# Substitutions in a minibinder against a Herbaspirillum TIGR00725 family protein

A tryptophan, with its broad indole ring, is the landmark of a largely helical site on the target, a TIGR00725 family protein from Herbaspirillum. The binder is a 66-residue minibinder. All structures, and all judgments of whether binding rises, falls or holds, are computed rather than measured.

Target sequence: MQLQDVDNQLSQETQEVLAQLAQRQAGANAIRQPVAIIGPGEATDEQKASALRIARALAGAGVPIICGGKGGVMEAAAQGARDAGGLVIGILPDADAASGNAYLSVVLPTGLGEARNAVIASSAICLIAVGGGWGTISEMALGLKWNKPVFATYDAEKIPGIQQFDSVEMLIFRVAGWLCG

Starting binder: NPIIEFIIAALRDYLEALEMVMNMATSMYNNTSSKEKKKKYRDAYQEVSDWYDYTMRRLEKLLAMR

Modelled complex:
Amino acid sequence: MQLQDVDNQLSQETQEVLAQLAQRQAGANAIRQPVAIIGPGEATDEQKASALRIARALAGAGVPIICGGKGGVMEAAAQGARDAGGLVIGILPDADAASGNAYLSVVLPTGLGEARNAVIASSAICLIAVGGGWGTISEMALGLKWNKPVFATYDAEKIPGIQQFDSVEMLIFRVAGWLCG
Amino acid sequence: NPIIEFIIAALRDYLEALEMVMNMATSMYNNTSSKEKKKKYRDAYQEVSDWYDYTMRRLEKLLAMR
Repeated sequence: MQLQDVDNQLSQETQEVLAQLAQRQAGANAIRQPVAIIGPGEATDEQKASALRIARALAGAGVPIICGGKGGVMEAAAQGARDAGGLVIGILPDADAASGNAYLSVVLPTGLGEARNAVIASSAICLIAVGGGWGTISEMALGLKWNKPVFATYDAEKIPGIQQFDSVEMLIFRVAGWLCG
Repeated sequence: NPIIEFIIAALRDYLEALEMVMNMATSMYNNTSSKEKKKKYRDAYQEVSDWYDYTMRRLEKLLAMR
């Protein structure tokens, strides 16, 4: 039994695709549009763990992350990106930059309330929904309307056109593979 | 002003997405006999409707700046 493989380790296939993505991100053809990580501001521990793990993997590969800048899934995603030394952009609903979570690299207060979700979805190359909620559903709808891939965890609302996954690792594998092109 | 026009277009699309979400809540309300679920979908409709109204007010301000 390997002492280092007790939990949370990504499969070799997933590690390989993330390395390929990191190679792209280190070169002249780096993706500059962020990946949006969306989900509820009041999140379960599982949802927070999922958001953190996804953001850490993608930001660790050099992909910028964009989120709503508040708590729950948004905060966990920002933390995951920061843990990886990556860039995370928060688009805040209010006009007060101090209201963003502590992990944001860039804080953009908009004063648009929930309508700032349109800025998040418009800015993103693809969207990743962790968990559900009607705000999350509206962002997924924007992604689909704008022909952007929408990936989701198993506990997000099922909407025709999204790519939904039972495991966070499979989600990471598919997003990273899609980003590599 | 191209920045104002970009935001206006995004907010119009967001209003359409909110209408779609309200239609989903209405459909779910109509397709359940559960009193608990009916309340959930009615409350969701109202919450999304409030977001719609707020977004409309923001859009109106931007249109006045044209």

Every substitution is made in the binder, and each mutant is compared with the parent sequence, the best design so far.

1. Assume aspartate 13 to alanine and methionine 28 to tryptophan are introduced in helix 1, whose starting contacts cannot be reliably modelled. Is binding predicted to drop? No, it is predicted to rise sharply, and both substitutions are kept. Ala13 rests against target Lys145 and Trp146, while Trp28 meets target Trp134, Glu157 and Ile159. Shedding a charge and adding a large ring may both favor burial, but their shares cannot be separated here.

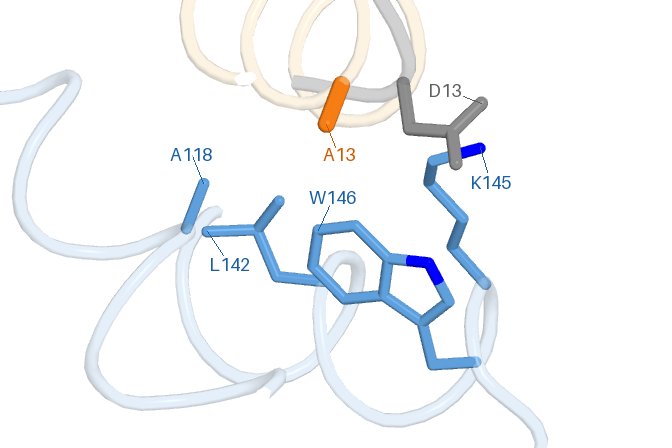
Aspartate 13 (gray, old) to alanine (orange, new), with target Ala118, Leu142, Lys145 and Trp146 in blue. Here and below, any dashes link polar atoms that lie close in one sampled model; only those that persist from model to model count as bonds in the text.

2. In helix 1, binder Leu11 grazes target Ala115. Is leucine 11 to histidine an improvement or a regression? A large regression in predicted binding. His11 lies more fully against Ala115, while binder Ala13, Ala17 and Met20 lose contact with target Lys145, Ala141 and Leu144, respectively. The helix may settle differently in this parent sequence.

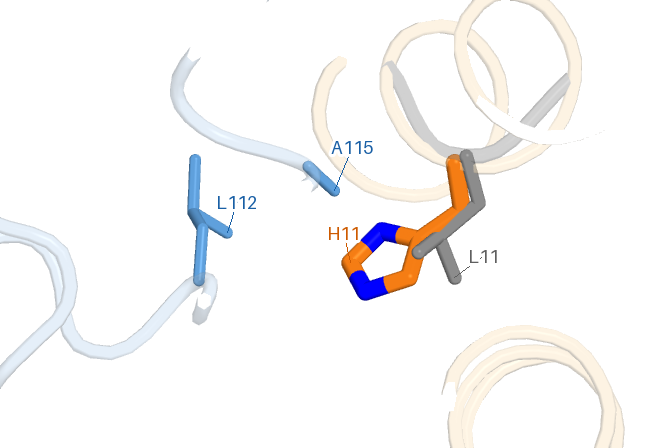
Leucine 11 to histidine, with target Leu112 and Ala115.

3. Also in helix 1, binder Leu18 brushes target Ser138, and binder Ala25 has no lasting contact. Would leucine 18 to asparagine with alanine 25 to valine hurt the binder's grip? Yes, the modelled grip weakens greatly. Asn18 hydrogen-bonds to Ser138 and Val25 reaches target Trp134, yet binder Ala13, Ala17 and Met20 again lose contacts. The additions may displace the helix, though neither is tested alone.

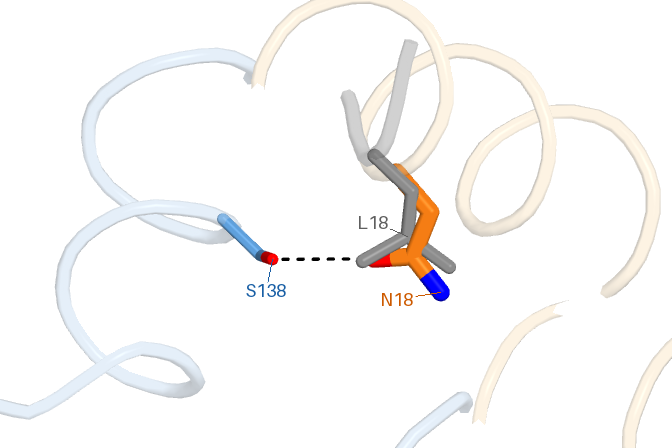
Leucine 18 to asparagine, with target Ser138.

4. Binder Ile7 in helix 1 touches target Leu112, and binder Trp51 in helix 2 covers target Trp134 and Gly135. True or false: with isoleucine 7 to lysine and tryptophan 51 to methionine, the mutant no longer binds as well as the parent sequence? True, it is predicted to bind less well. Lys7 stays on Leu112, but Met51 lies against target Glu114 instead. Lost aromatic cover on Trp134 is a plausible, unproven cause.

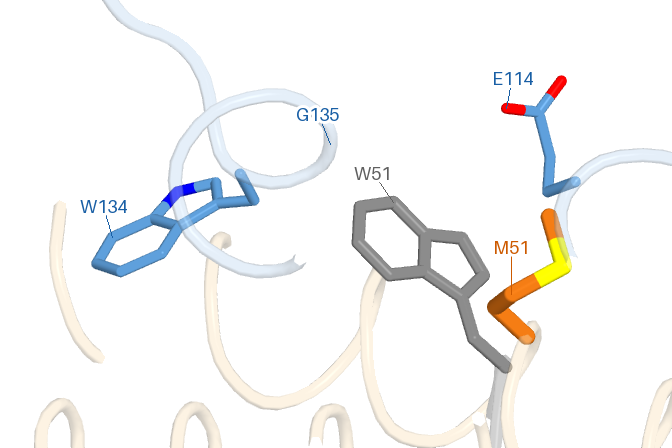
Tryptophan 51 to methionine, with target Glu114, Trp134 and Gly135.

5. Binder Ala44 in helix 2 sits against target Trp134. Would alanine 44 to glycine disrupt binding? No, predicted binding is greatly enhanced, and this mutant becomes the parent sequence. Gly44 only skims Trp134, while binder Val48 now meets that ring and binder Trp28 reaches target Ile137. Glycine usually costs helix stability, but removing the methyl group probably lets its neighbors close in.

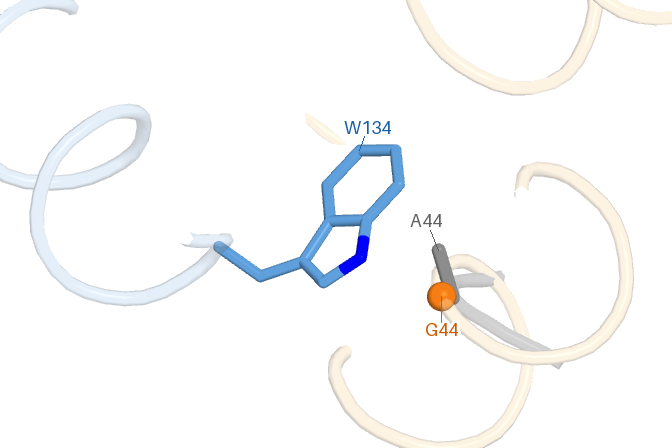
Alanine 44 to glycine, with target Trp134.

6. Assume alanine 17 to phenylalanine is introduced where helix 1 meets target Ala141 and Leu142. Is binding predicted to drop? Yes, steeply. The mutant cannot be placed on the target with confidence, so its contacts are unknown. The ring is probably too large for a space that suits a methyl group.

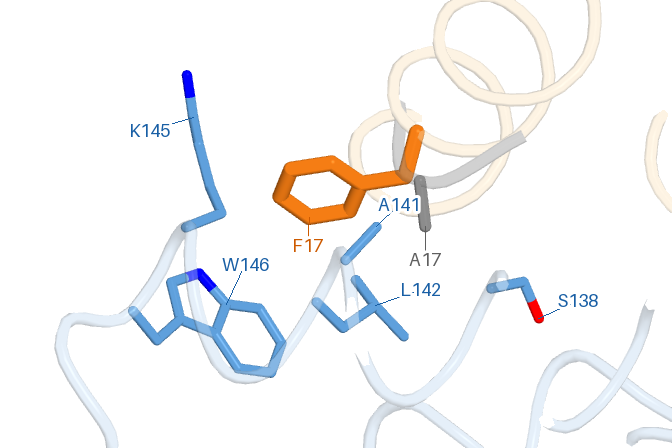
Alanine 17 to phenylalanine, with target Ser138, Ala141, Leu142, Lys145 and Trp146.

7. Binder Leu18 lightly touches target Ser138, while binder Glu60 in helix 2 has no regular partner on the target. Is leucine 18 to histidine with glutamate 60 to lysine an improvement or a regression? A predicted regression. His18 hydrogen-bonds to Ser138, and Lys60 remains unengaged. Binder Trp28 loses target Ile137 and binder Trp51 loses target Trp134, which may outweigh the new bond.

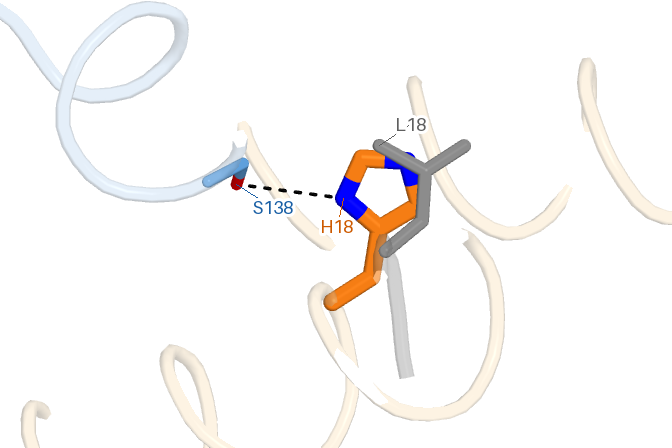
Leucine 18 to histidine, with target Ser138.

8. In the parent sequence, now carrying Gly44, Leu11 rests on target Ala115. Would leucine 11 to histidine hurt the grip here? No, binding is expected to hold about steady, and the parent sequence stays. His11 keeps the Ala115 contact, and no others change. The contrast with mutant 2 suggests that this substitution's cost depends on the rest of the binder.

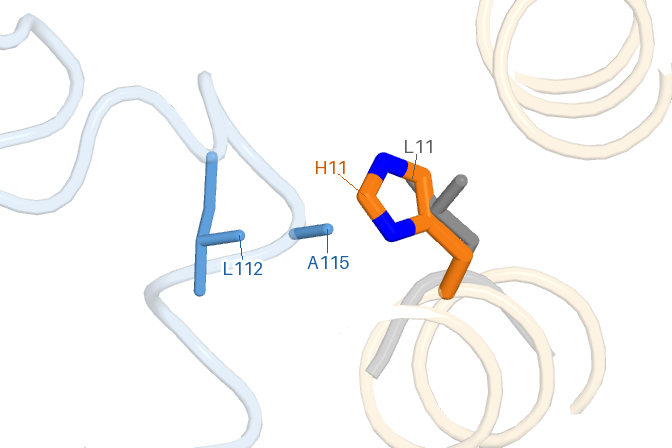
Leucine 11 to histidine, with target Leu112 and Ala115.

9. Binder Val21 in helix 1 nestles among target Trp134, Ile137 and Ser138, and binder Val48 in helix 2 also touches Trp134. True or false: with valine 21 to alanine and valine 48 to arginine, binding falls below that of the parent sequence? True, it is predicted to fall far below. Ala21 scarcely reaches its three partners. Arg48 keeps Trp134 and hydrogen-bonds to Ser138, but binder Trp51 loses target Trp134 and Gly135. A cavity and a bulky charge could both spoil this nonpolar cluster.

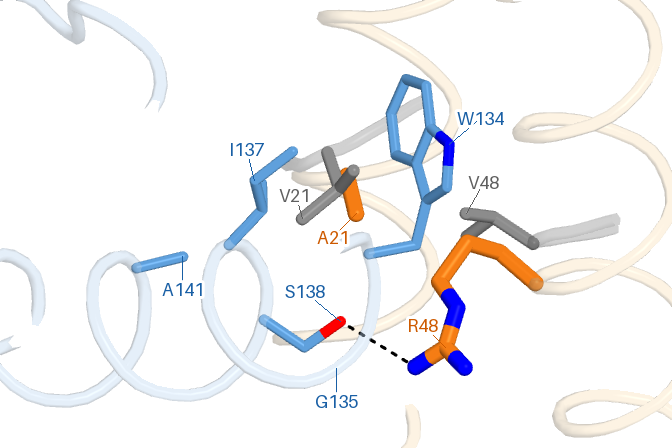
Valine 21 to alanine and valine 48 to arginine, with target Trp134, Gly135, Ile137, Ser138 and Ala141.

10. Binder Leu18 and Gly44 make only glancing contact with target Ser138 and Trp134, respectively. Would leucine 18 to valine with glycine 44 to tryptophan disrupt binding? Yes, predicted binding is badly disrupted. Val18 has no consistent contact, while Trp44 spreads over target Gly133, Trp134, Ile137 and Glu157. Binder Val21 and Ala25 both lose Trp134, suggesting that the new ring wedges them away.

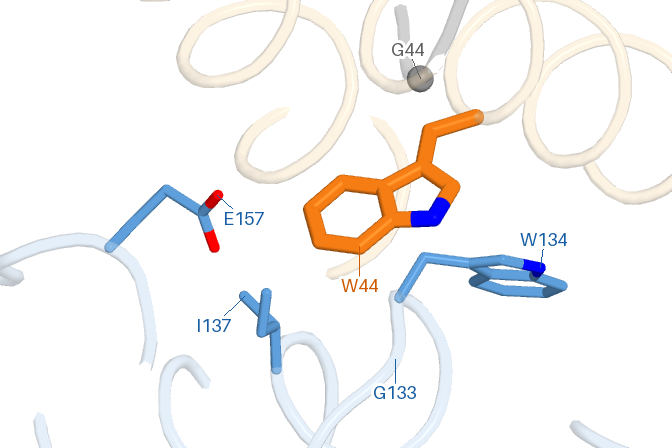
Glycine 44 to tryptophan, with target Gly133, Trp134, Ile137 and Glu157.

11. Assume isoleucine 7 to lysine and tyrosine 14 to tryptophan are introduced in helix 1, where Ile7 touches target Leu112 and Tyr14 touches target Glu114 and Ala115. Is binding predicted to drop? No, it is predicted to rise, and both substitutions carry forward. Lys7 retains Leu112. Trp14 keeps the tyrosine's partners and adds target Asn117, Ser138, Glu139 and Leu142. The larger ring's reach may explain the gain, although no mutant isolates it.

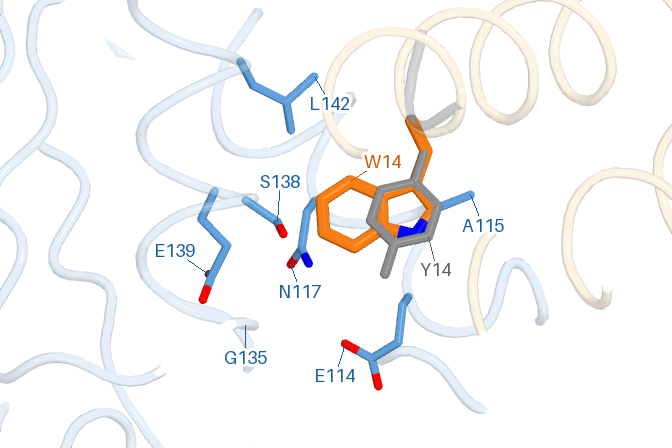
Tyrosine 14 to tryptophan, with target residues including Glu114, Ala115, Asn117, Ser138, Glu139 and Leu142.

12. Binder Leu11 still rests on target Ala115, and binder Leu18 grazes target Ser138. Is leucine 11 to histidine with leucine 18 to histidine an improvement or a regression? Neither; predicted binding is about on par, and the leucines stay. His11 keeps Ala115 and His18 hydrogen-bonds to Ser138. Binder Glu47 gains target Trp134 while binder Ala17, Met20 and Trp28 each lose a partner, so gains and losses may cancel.

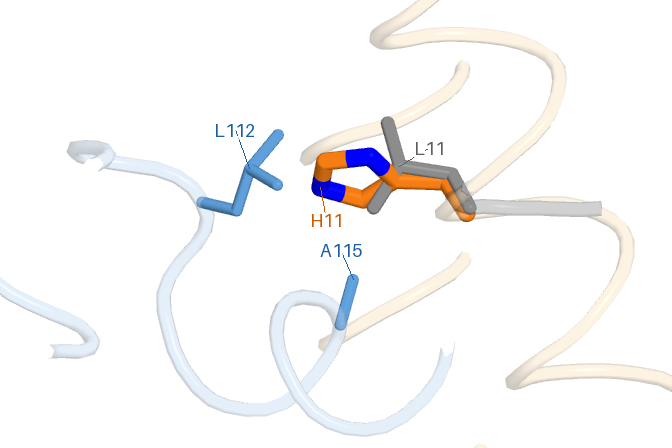
Leucine 11 to histidine, with target Leu112 and Ala115.

13. Binder Ala17 fits against target Ala141 and Leu142, and binder Val48 against target Trp134. Would alanine 17 to leucine with valine 48 to isoleucine hurt the grip? Yes, computed binding is much weaker. Both keep their partners, and Leu17 adds target Lys145, but binder Trp14, Met20 and Trp51 lose target Glu139, Leu144 and Trp134, respectively. Crowding at position 17 would agree with mutant 6, though Ile48 may contribute.

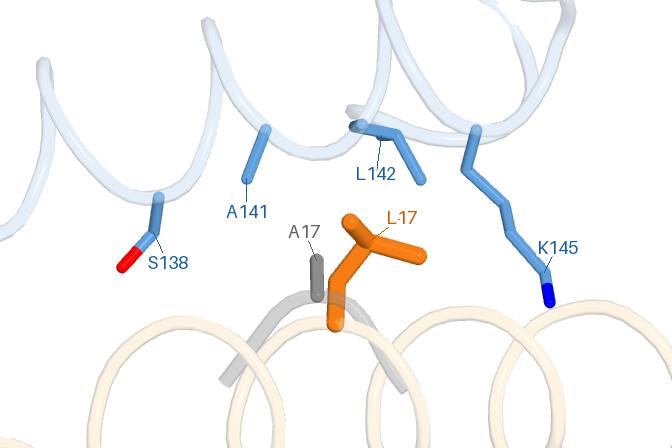
Alanine 17 to leucine, with target Ser138, Ala141, Leu142 and Lys145.

14. Binder Trp28 spans target Trp134, Ile137, Glu157 and Ile159. True or false: with tryptophan 28 to aspartate, the mutant no longer binds as well as the parent sequence? True, it is predicted to bind far less well. Asp28 holds no stable contact, and binder Tyr41 loses its hydrogen bond to Glu157. A short acidic side chain probably leaves the nonpolar patch uncovered and may repel that glutamate.

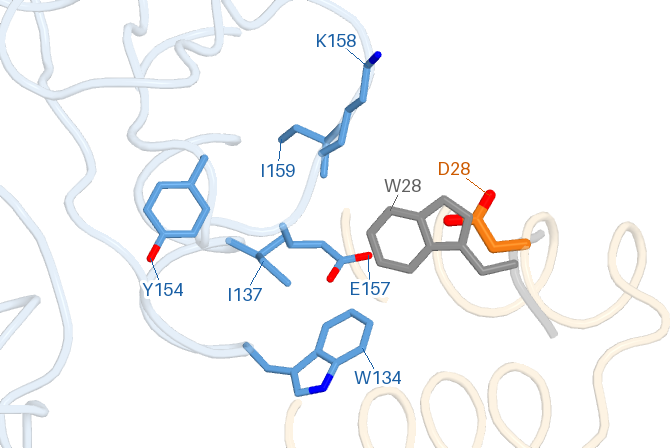
Tryptophan 28 to aspartate, with target Trp134, Ile137, Tyr154, Glu157, Lys158 and Ile159.

15. Binder Lys7 lies along target Leu112, and binder Gly44 skims target Trp134. Would lysine 7 to arginine with glycine 44 to asparagine disrupt binding? Yes, the predicted disruption is severe. Arg7 keeps Leu112 and hydrogen-bonds to the backbone of target Thr110, while Asn44 presses on Trp134 and hydrogen-bonds to it. Binder Ala17, Met20 and Trp28 each lose a contact. Renewed crowding at position 44 would fit the alanine and tryptophan results there, but Arg7 cannot be excluded.

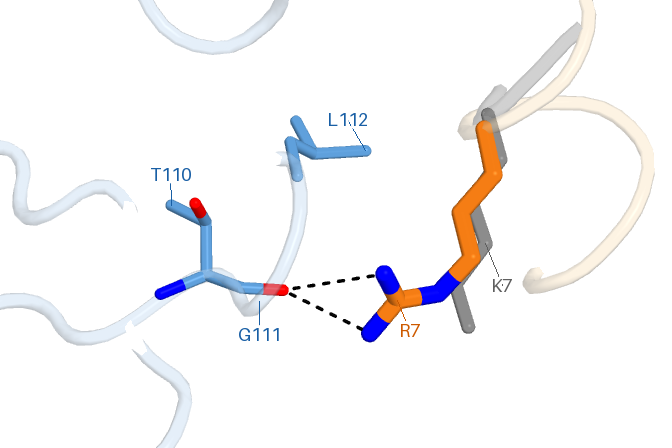
Lysine 7 to arginine, with target Thr110, Gly111 and Leu112.

The best design overall is mutant 11, which differs from the start by Lys7, Ala13, Trp14, Trp28 and Gly44. It has a confidently modelled interface and is predicted to bind far better than the starting binder.

Final binder: NPIIEFKIAALRAWLEALEMVMNMATSWYNNTSSKEKKKKYRDGYQEVSDWYDYTMRRLEKLLAMR

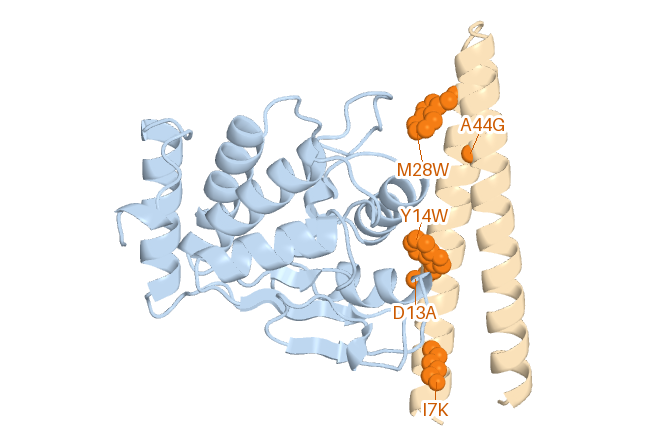
The final complex, with the target pale blue, the binder pale orange and the side chains that differ from the start as orange spheres.

The predictions favor a binder that surrounds target Trp134 with nonpolar and aromatic side chains: Val21, Ala25 and Trp28 from helix 1, and Tyr41, Val48 and Trp51 from helix 2, with Gly44 leaving room. Along helix 1, they favor a broad ring at position 14 and small residues at 13 and 17, which face target Trp146 and the target's Ala141 and Leu142, respectively. Polar contacts complete the modelled interface: binder Glu16 and Lys40 form salt bridges with target Lys145 and Glu157, and binder Arg58 hydrogen-bonds to the target backbone at Gly111 and Leu112.

The predictions disfavor bulk at binder positions 17 and 44 and aspartate at 28. Paired substitutions also caution against shrinking Val21, charging position 48 or removing the ring at 51, while histidine at 11 or 18 is tolerated only in some settings. An added hydrogen bond is no assurance of better predicted binding when close packing is lost elsewhere.